# Reading a nanobody interface with a KH domain protein

The starting design is a nanobody that lays its CDR3 loop along a strand of its target, a KH domain-containing protein from Bdellovibrio bacteriovorus. All structures and binding effects here are computed, so experiments might show something different.

Target sequence: MASESVKVIKVVRSSPAAKAESGAAPLADNITEIREKAREFLLSALQMLAPETPGIGVDVVIGEKTTQYVVRCPKEAIGRVIGQKGATIMSLRQVVGAIMGAAGSRAVIEIPYYPADK

Starting nanobody: QVQLQESGGGLVQPGGSLRLSCAASGLTSSILAMGWFRQAPGKEREFVAMIFWGSGVTDYADSVKGRFTISRDNGKNTVYLQMDSLKPEDTAVYYCAAVTPGREIDFTTTRNKSWGQGTQVTVSS

The two are predicted to dock like this:
Amino acid sequence: MASESVKVIKVVRSSPAAKAESGAAPLADNITEIREKAREFLLSALQMLAPETPGIGVDVVIGEKTTQYVVRCPKEAIGRVIGQKGATIMSLRQVVGAIMGAAGSRAVIEIPYYPADK
Amino acid sequence: QVQLQESGGGLVQPGGSLRLSCAASGLTSSILAMGWFRQAPGKEREFVAMIFWGSGVTDYADSVKGRFTISRDNGKNTVYLQMDSLKPEDTAVYYCAAVTPGREIDFTTTRNKSWGQGTQVTVSS
Repeated sequence: MASESVKVIKVVRSSPAAKAESGAAPLADNITEIREKAREFLLSALQMLAPETPGIGVDVVIGEKTTQYVVRCPKEAIGRVIGQKGATIMSLRQVVGAIMGAAGSRAVIEIPYYPADK
Repeated sequence: QVQLQESGGGLVQPGGSLRLSCAASGLTSSILAMGWFRQAPGKEREFVAMIFWGSGVTDYADSVKGRFTISRDNGKNTVYLQMDSLKPEDTAVYYCAAVTPGREIDFTTTRNKSWGQGTQVTVSS
């Protein structure tokens, strides 16, 4: 098993060109309900990752085919949300992305103090 | 309060191009998204394009997808709209819009936005 993994497809950042068509599916009729349930899921996960942390929240910005979840989190708690090498937030982004993608919307999670180049 | 200054409108022939700019100033809060709406005579102001400020992700109305491109310059708090393959039905006053923090904001509606003064785009043969 040694190092044959070096040729595995490391997740190259998902191809930007491929994403140009990923939001073409029509929005689900219950998209408003799904957006709120996804927000509640994300908020609950954040509160469990950083327990007893006041000021944690999730706000929503709605676009034509994109839903942005904006995380509010104190700077001192950000590391717990992000996880080692960003693994925790990457996993949360993928789960929320799958939930929202099934409903026809692209999902973006914005996190303060952790710029998009992470 | 946020102040928005648009520029770049004008008269152009069908098939032509224009580039609109909008600079934001007077910020006391972070901008979450910026974008463009347009209003043709006798019609309601309608969504054209937006960019989510932090991520750079973009959304477009179906009527302009493939022809218009929105972009930003974070360092200058400025958003641009490159309009290509212009058609007479694109004739409108184009308004820059911005939103700042709130629990839930629908950028595609006209509610709860800061607006620029508007810039006229006329596509005429």

Numbering runs sequentially along each chain, without an antibody scheme. The backbones of binder Arg103, Ile105 and Phe107 hydrogen-bond to the target backbone at Val60 and Ile62. In CDR2, Phe52 rests against target Val61, Thr66 and Gln68, while binder Asp59 hydrogen-bonds to the target backbone from Glu64 to Thr66 and forms a salt bridge with target Arg106.

Each design is made from and compared with the reference, the best design so far.

## Design 1

What follows from M50I, D59N and F107Y?

Prediction: A large loss, so the starting design remains the reference. Binder Met50 touched target Gly63, Asp59 held the adjoining turn, and Phe107 paired with target Ile62. The variant cannot be placed reliably, leaving its contacts unknown and no single swap to blame.

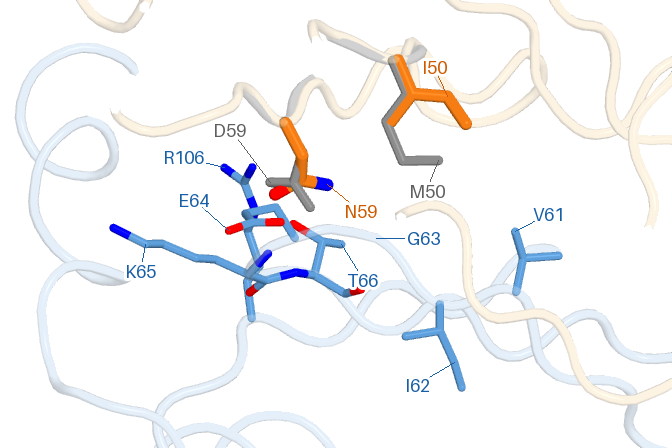
D59N and M50I laid onto the earlier pose, with old side chains gray, new ones orange, and target residues, including Gly63, Thr66 and Arg106, blue. These views use one predicted model apiece and draw its polar contacts as dashes; the description keeps to bonds found in a majority of the models.

## Design 2

How does E104W fare alone?

Prediction: Predicted affinity rises, and this becomes the reference. Binder Glu104 lay against target Val60 and Ile62, near the like charge of target Glu36. Tryptophan keeps both hydrophobic contacts and also covers Arg35 and Glu36 on the target helix. Relief of repulsion and greater burial probably both help.

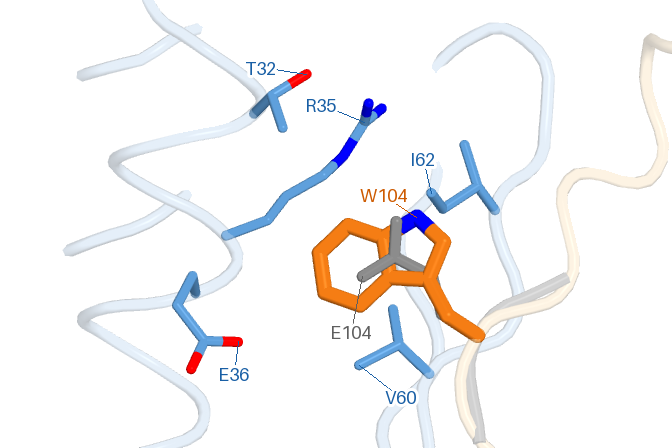
E104W beside target Arg35, Glu36, Val60 and Ile62.

## Design 3

What do M50Y, S55K and W104M do together?

Prediction: The predicted effect is strongly negative, and the reference stands. Binder Tyr50 adds a hydrogen bond to target Thr66, and Lys55 meets target Glu110, but Met104 misses target Arg35. Binder Phe52 also loses target Thr66, and binder Asp59 loses its salt bridge. Reduced helix coverage and a disturbed CDR2 may outweigh the additions.

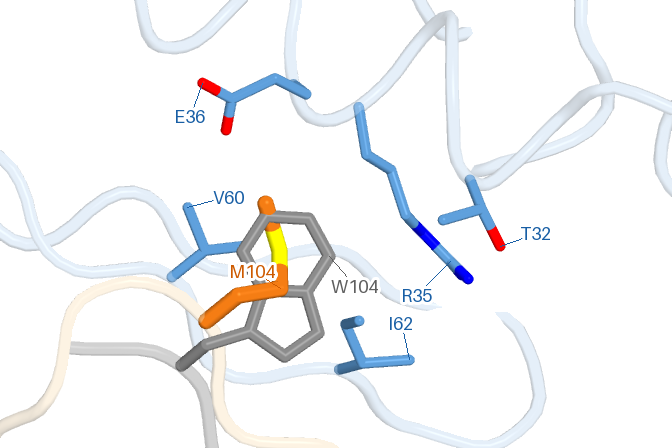
W104M beside target Arg35, Glu36, Val60 and Ile62.

## Design 4

How does the nanobody respond to F52L, T58S and D106V?

Prediction: It is far inferior by the score, and the swaps are dropped. Previously, binder Phe52 covered target Val61, Thr66 and Gln68, the Thr58 backbone bonded to target Arg106, and Asp106 touched target Ile62. No dependable arrangement emerges afterward, so losing the aromatic ring is only one possible cause.

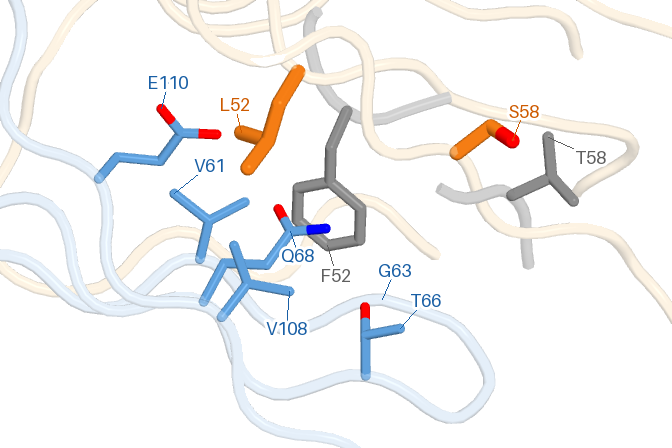
F52L and T58S with target Val61, Thr66 and Gln68.

## Design 5

What is the effect of W104T with I105Y?

Prediction: Predicted affinity falls sharply, and neither swap is kept. Binder Thr104 reaches only target Val60, giving up Arg35, Glu36 and Ile62. Binder Tyr105 retains its backbone bonds, but Arg103 loses its bond to target Val60. Threonine is probably too small to span helix and strand, though the tyrosine may also contribute.

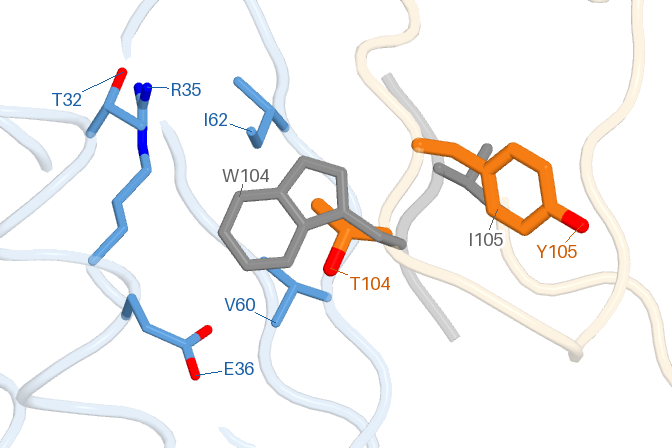
W104T and I105Y with target Arg35, Glu36, Val60 and Ile62.

## Design 6

Where do R103K, I105S and D106E lead?

Prediction: To a loss, leaving the reference unchanged. Binder Lys103 and Ser105 preserve the backbone pairing, and Glu106 still touches target Ile62, so the contacts do not explain the result. One possibility is that serine supports a strand shape less well than branched isoleucine.

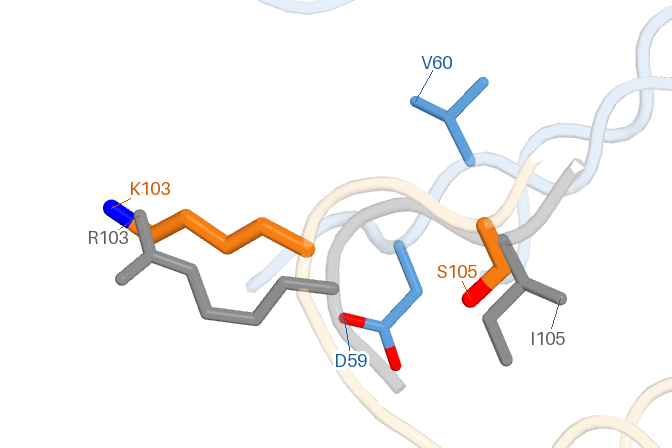
I105S and R103K with target Asp59 and Val60.

## Design 7

What comes of D59E and D106N?

Prediction: The predicted effect is negative, and both are set aside. Binder Glu59 keeps the hydrogen bonds to the target turn and adds contact with Gly63, but lacks the salt bridge to target Arg106, which also loses its bond to binder Thr58. Binder Asn106 still meets target Ile62. The longer acid may fit the turn less comfortably, although its effect is not isolated.

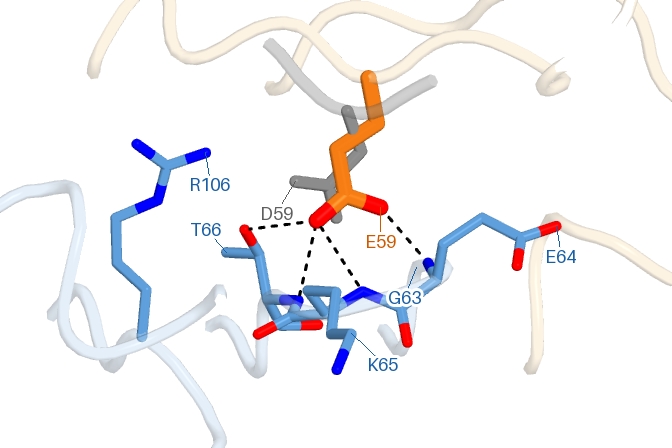
D59E beside target Gly63, Glu64, Lys65, Thr66 and Arg106.

## Design 8

How do F52Y and G54N compare with the reference?

Prediction: The pair is superior by the score and joins Trp104 in the reference. Binder Tyr52 keeps the ring contacts and adds hydrogen bonds to target Thr66 and the Gly63 backbone, presumably through its hydroxyl. Binder Asn54 hydrogen-bonds to target Glu110, which glycine only grazed. Together these appear to outweigh the lost links from binder Thr58 and Asp59 to target Arg106.

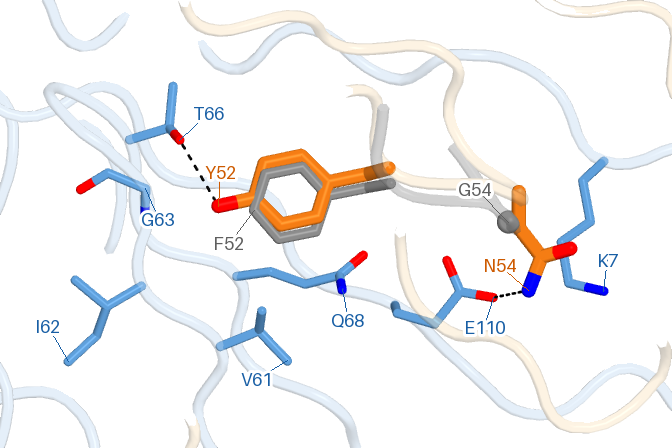
F52Y and G54N with target Val61, Gly63, Thr66, Gln68 and Glu110.

## Design 9

What happens with S55W and V57Q?

Prediction: Predicted affinity is about level, so the reference stays. Where serine made only glancing contact, binder Trp55 spreads over target Thr66, Gln68 and Arg106 through Val108. Binder Gln57 gains a hydrogen bond to target Arg106 but gives up valine's contact with target Val108. A broader interface need not bring a predicted gain.

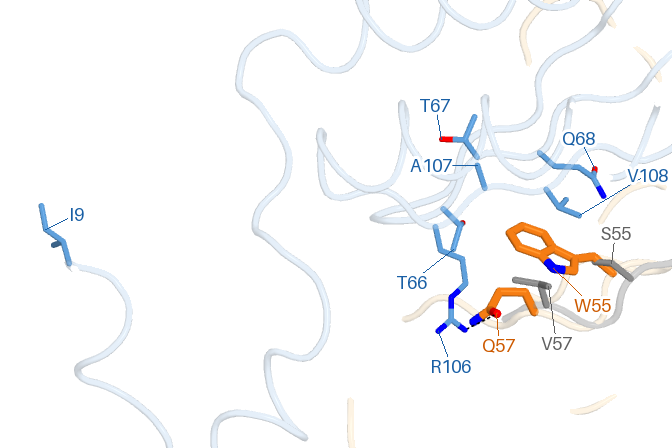
S55W and V57Q with target Thr66, Gln68, Arg106 and Val108.

## Design 10

What results from Y52F, N54G and W104V?

Prediction: Predicted affinity falls, and the reference holds. The two reversions remove hydrogen bonds to target Gly63, Thr66 and Glu110, while binder Val104 touches only target Val60. Valine is hydrophobic but lacks tryptophan's reach, so both polar bonding and burial plausibly suffer.

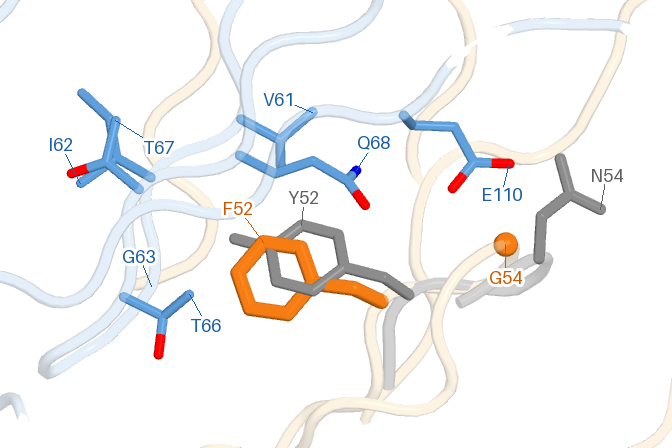
Y52F and N54G with target Gly63, Thr66, Gln68 and Glu110.

## Design 11

How does R103K fare alone?

Prediction: The predicted effect is roughly neutral, and the swap is not adopted. Binder Arg103 paired with the backbone of target Val60, whereas lysine merely brushes target Asp59 and Val60. Binder Leu32 also leaves target Val61. This end of the pairing seems tolerant of either basic residue.

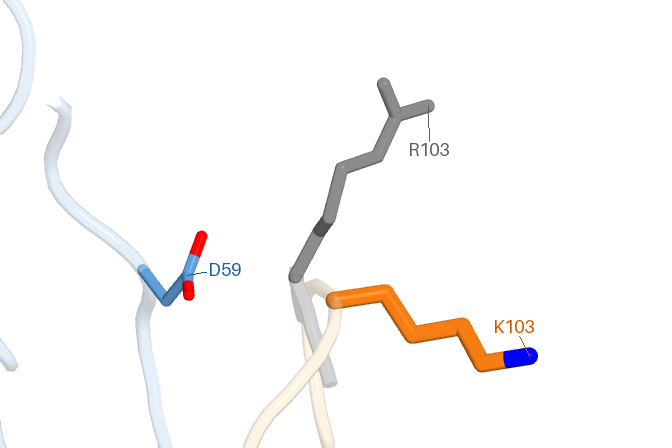
R103K beside target Asp59.

## Design 12

What do D59S and F107Y produce?

Prediction: A large loss, with neither swap carried forward. Binder Asp59 had gripped the target turn, and Phe107 had paired with target Ile62, but the variant has no trustworthy placement. Design 1 also combined F107Y with a swap at binder position 59, so the two positions' effects cannot be separated.

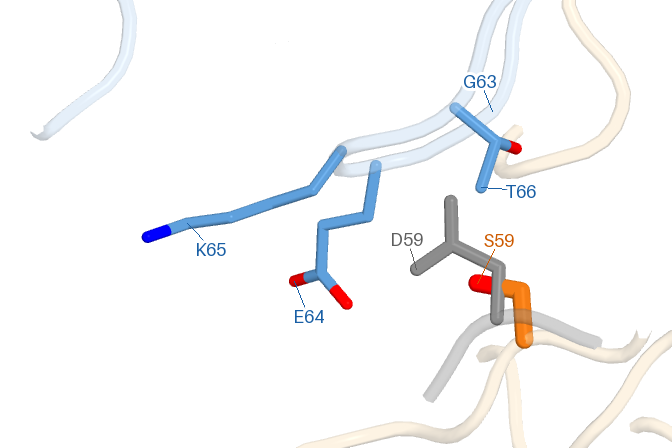
D59S with target Gly63, Glu64, Lys65 and Thr66.

## Design 13

How does Y52F combine with I105Y?

Prediction: The design is far inferior by the score and is discarded. Binder Phe52 keeps the ring contacts but loses the hydrogen bonds to target Gly63 and Thr66. Binder Tyr105 preserves the backbone pairing, yet the nanobody shifts and its Val57 leaves target Val108. Both the missing hydroxyl at 52 and the added bulk at 105 may matter.

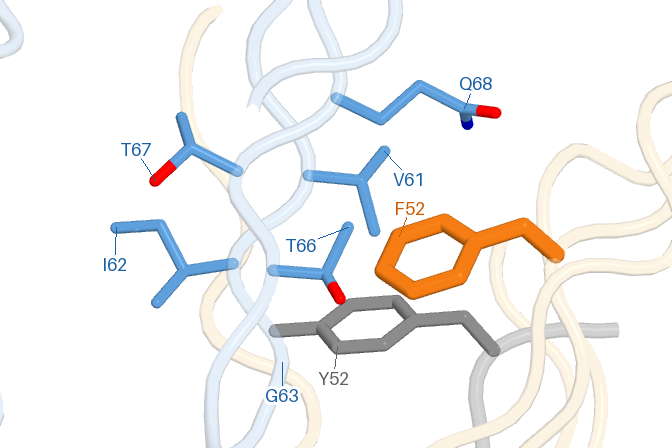
Y52F beside target Val61, Gly63, Thr66 and Gln68.

## Design 14

What is the outcome of N54L and I105D?

Prediction: Predicted affinity falls steeply, and the reference is retained. Binder Leu54 touches target Glu110, but its side chain cannot hydrogen-bond as asparagine did. Binder Asp105 still pairs with target Val60 and Ile62, although the nanobody sits differently. A nonpolar group beside an acid and aspartate's low strand preference are both plausible costs.

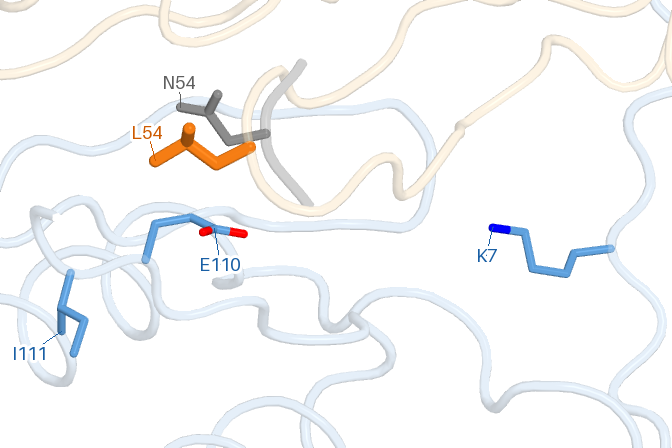
N54L with target Lys7, Glu110 and Ile111.

## Design 15

What follows from S55M, P101R and R103K?

Prediction: A gain, and all three enter the reference. Binder Met55 lies along target Val108, Ile109 and Glu110, a strand that serine scarcely reached. Binder position 101 has no lasting target contact before or after, Lys103 keeps the backbone bond to target Val60, and Tyr52 adds a bond to the target Val61 backbone. Methionine's flexible, nonpolar chain is a plausible contributor, but no design isolates it.

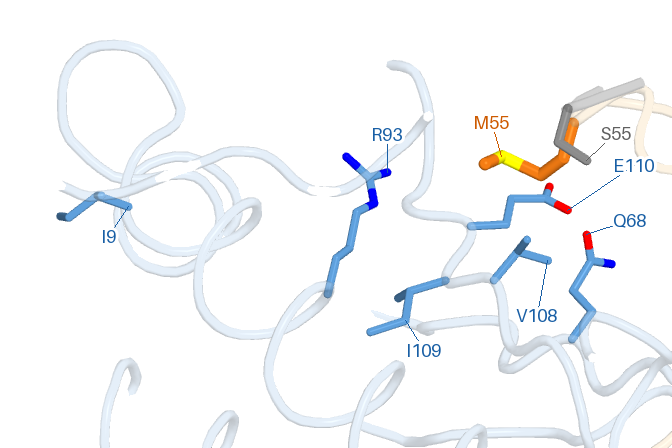
S55M beside target Val108, Ile109 and Glu110.

## What this target wants from a binder

Design 15 is the best overall, carrying F52Y, G54N, S55M, P101R, R103K and E104W. It shows a large predicted gain over the start and a confidently modelled interface.

Final nanobody: QVQLQESGGGLVQPGGSLRLSCAASGLTSSILAMGWFRQAPGKEREFVAMIYWNMGVTDYADSVKGRFTISRDNGKNTVYLQMDSLKPEDTAVYYCAAVTRGKWIDFTTTRNKSWGQGTQVTVSS

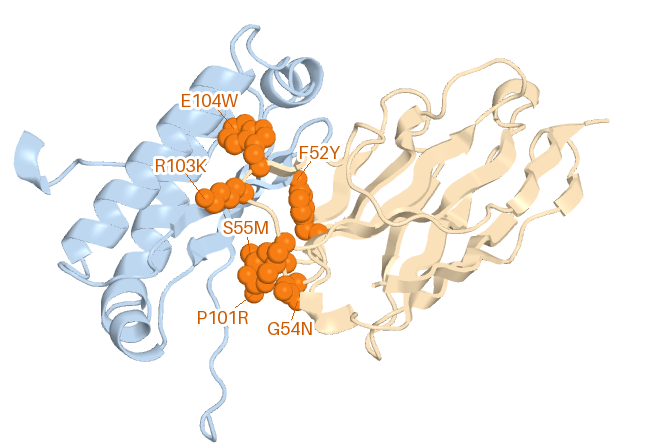
The whole final complex, with the target pale blue, the binder pale orange, and side chains that differ from the start as orange spheres.

The predictions favor a CDR3 whose backbone pairs with target Val60 and Ile62 through binder positions 103, 105 and 107. Position 103 accepts arginine or lysine. The clearest side-chain preference is for tryptophan at binder 104, large enough to cover both strand and helix.

In CDR2, they favor a hydrogen-bonding ring at 52, an amide at 54 facing target Glu110, methionine at 55 along the same target strand, and aspartate at 59 against the target turn. These preferences rest on combined swaps and are less certain.

The predictions argue against an acidic or small residue at binder 104. Every design replacing binder Met50, Asp59, Ile105, Asp106 or Phe107 also shows a predicted loss, always alongside other swaps. Keeping them is the cautious choice, even where the modelled contact runs only through the backbone.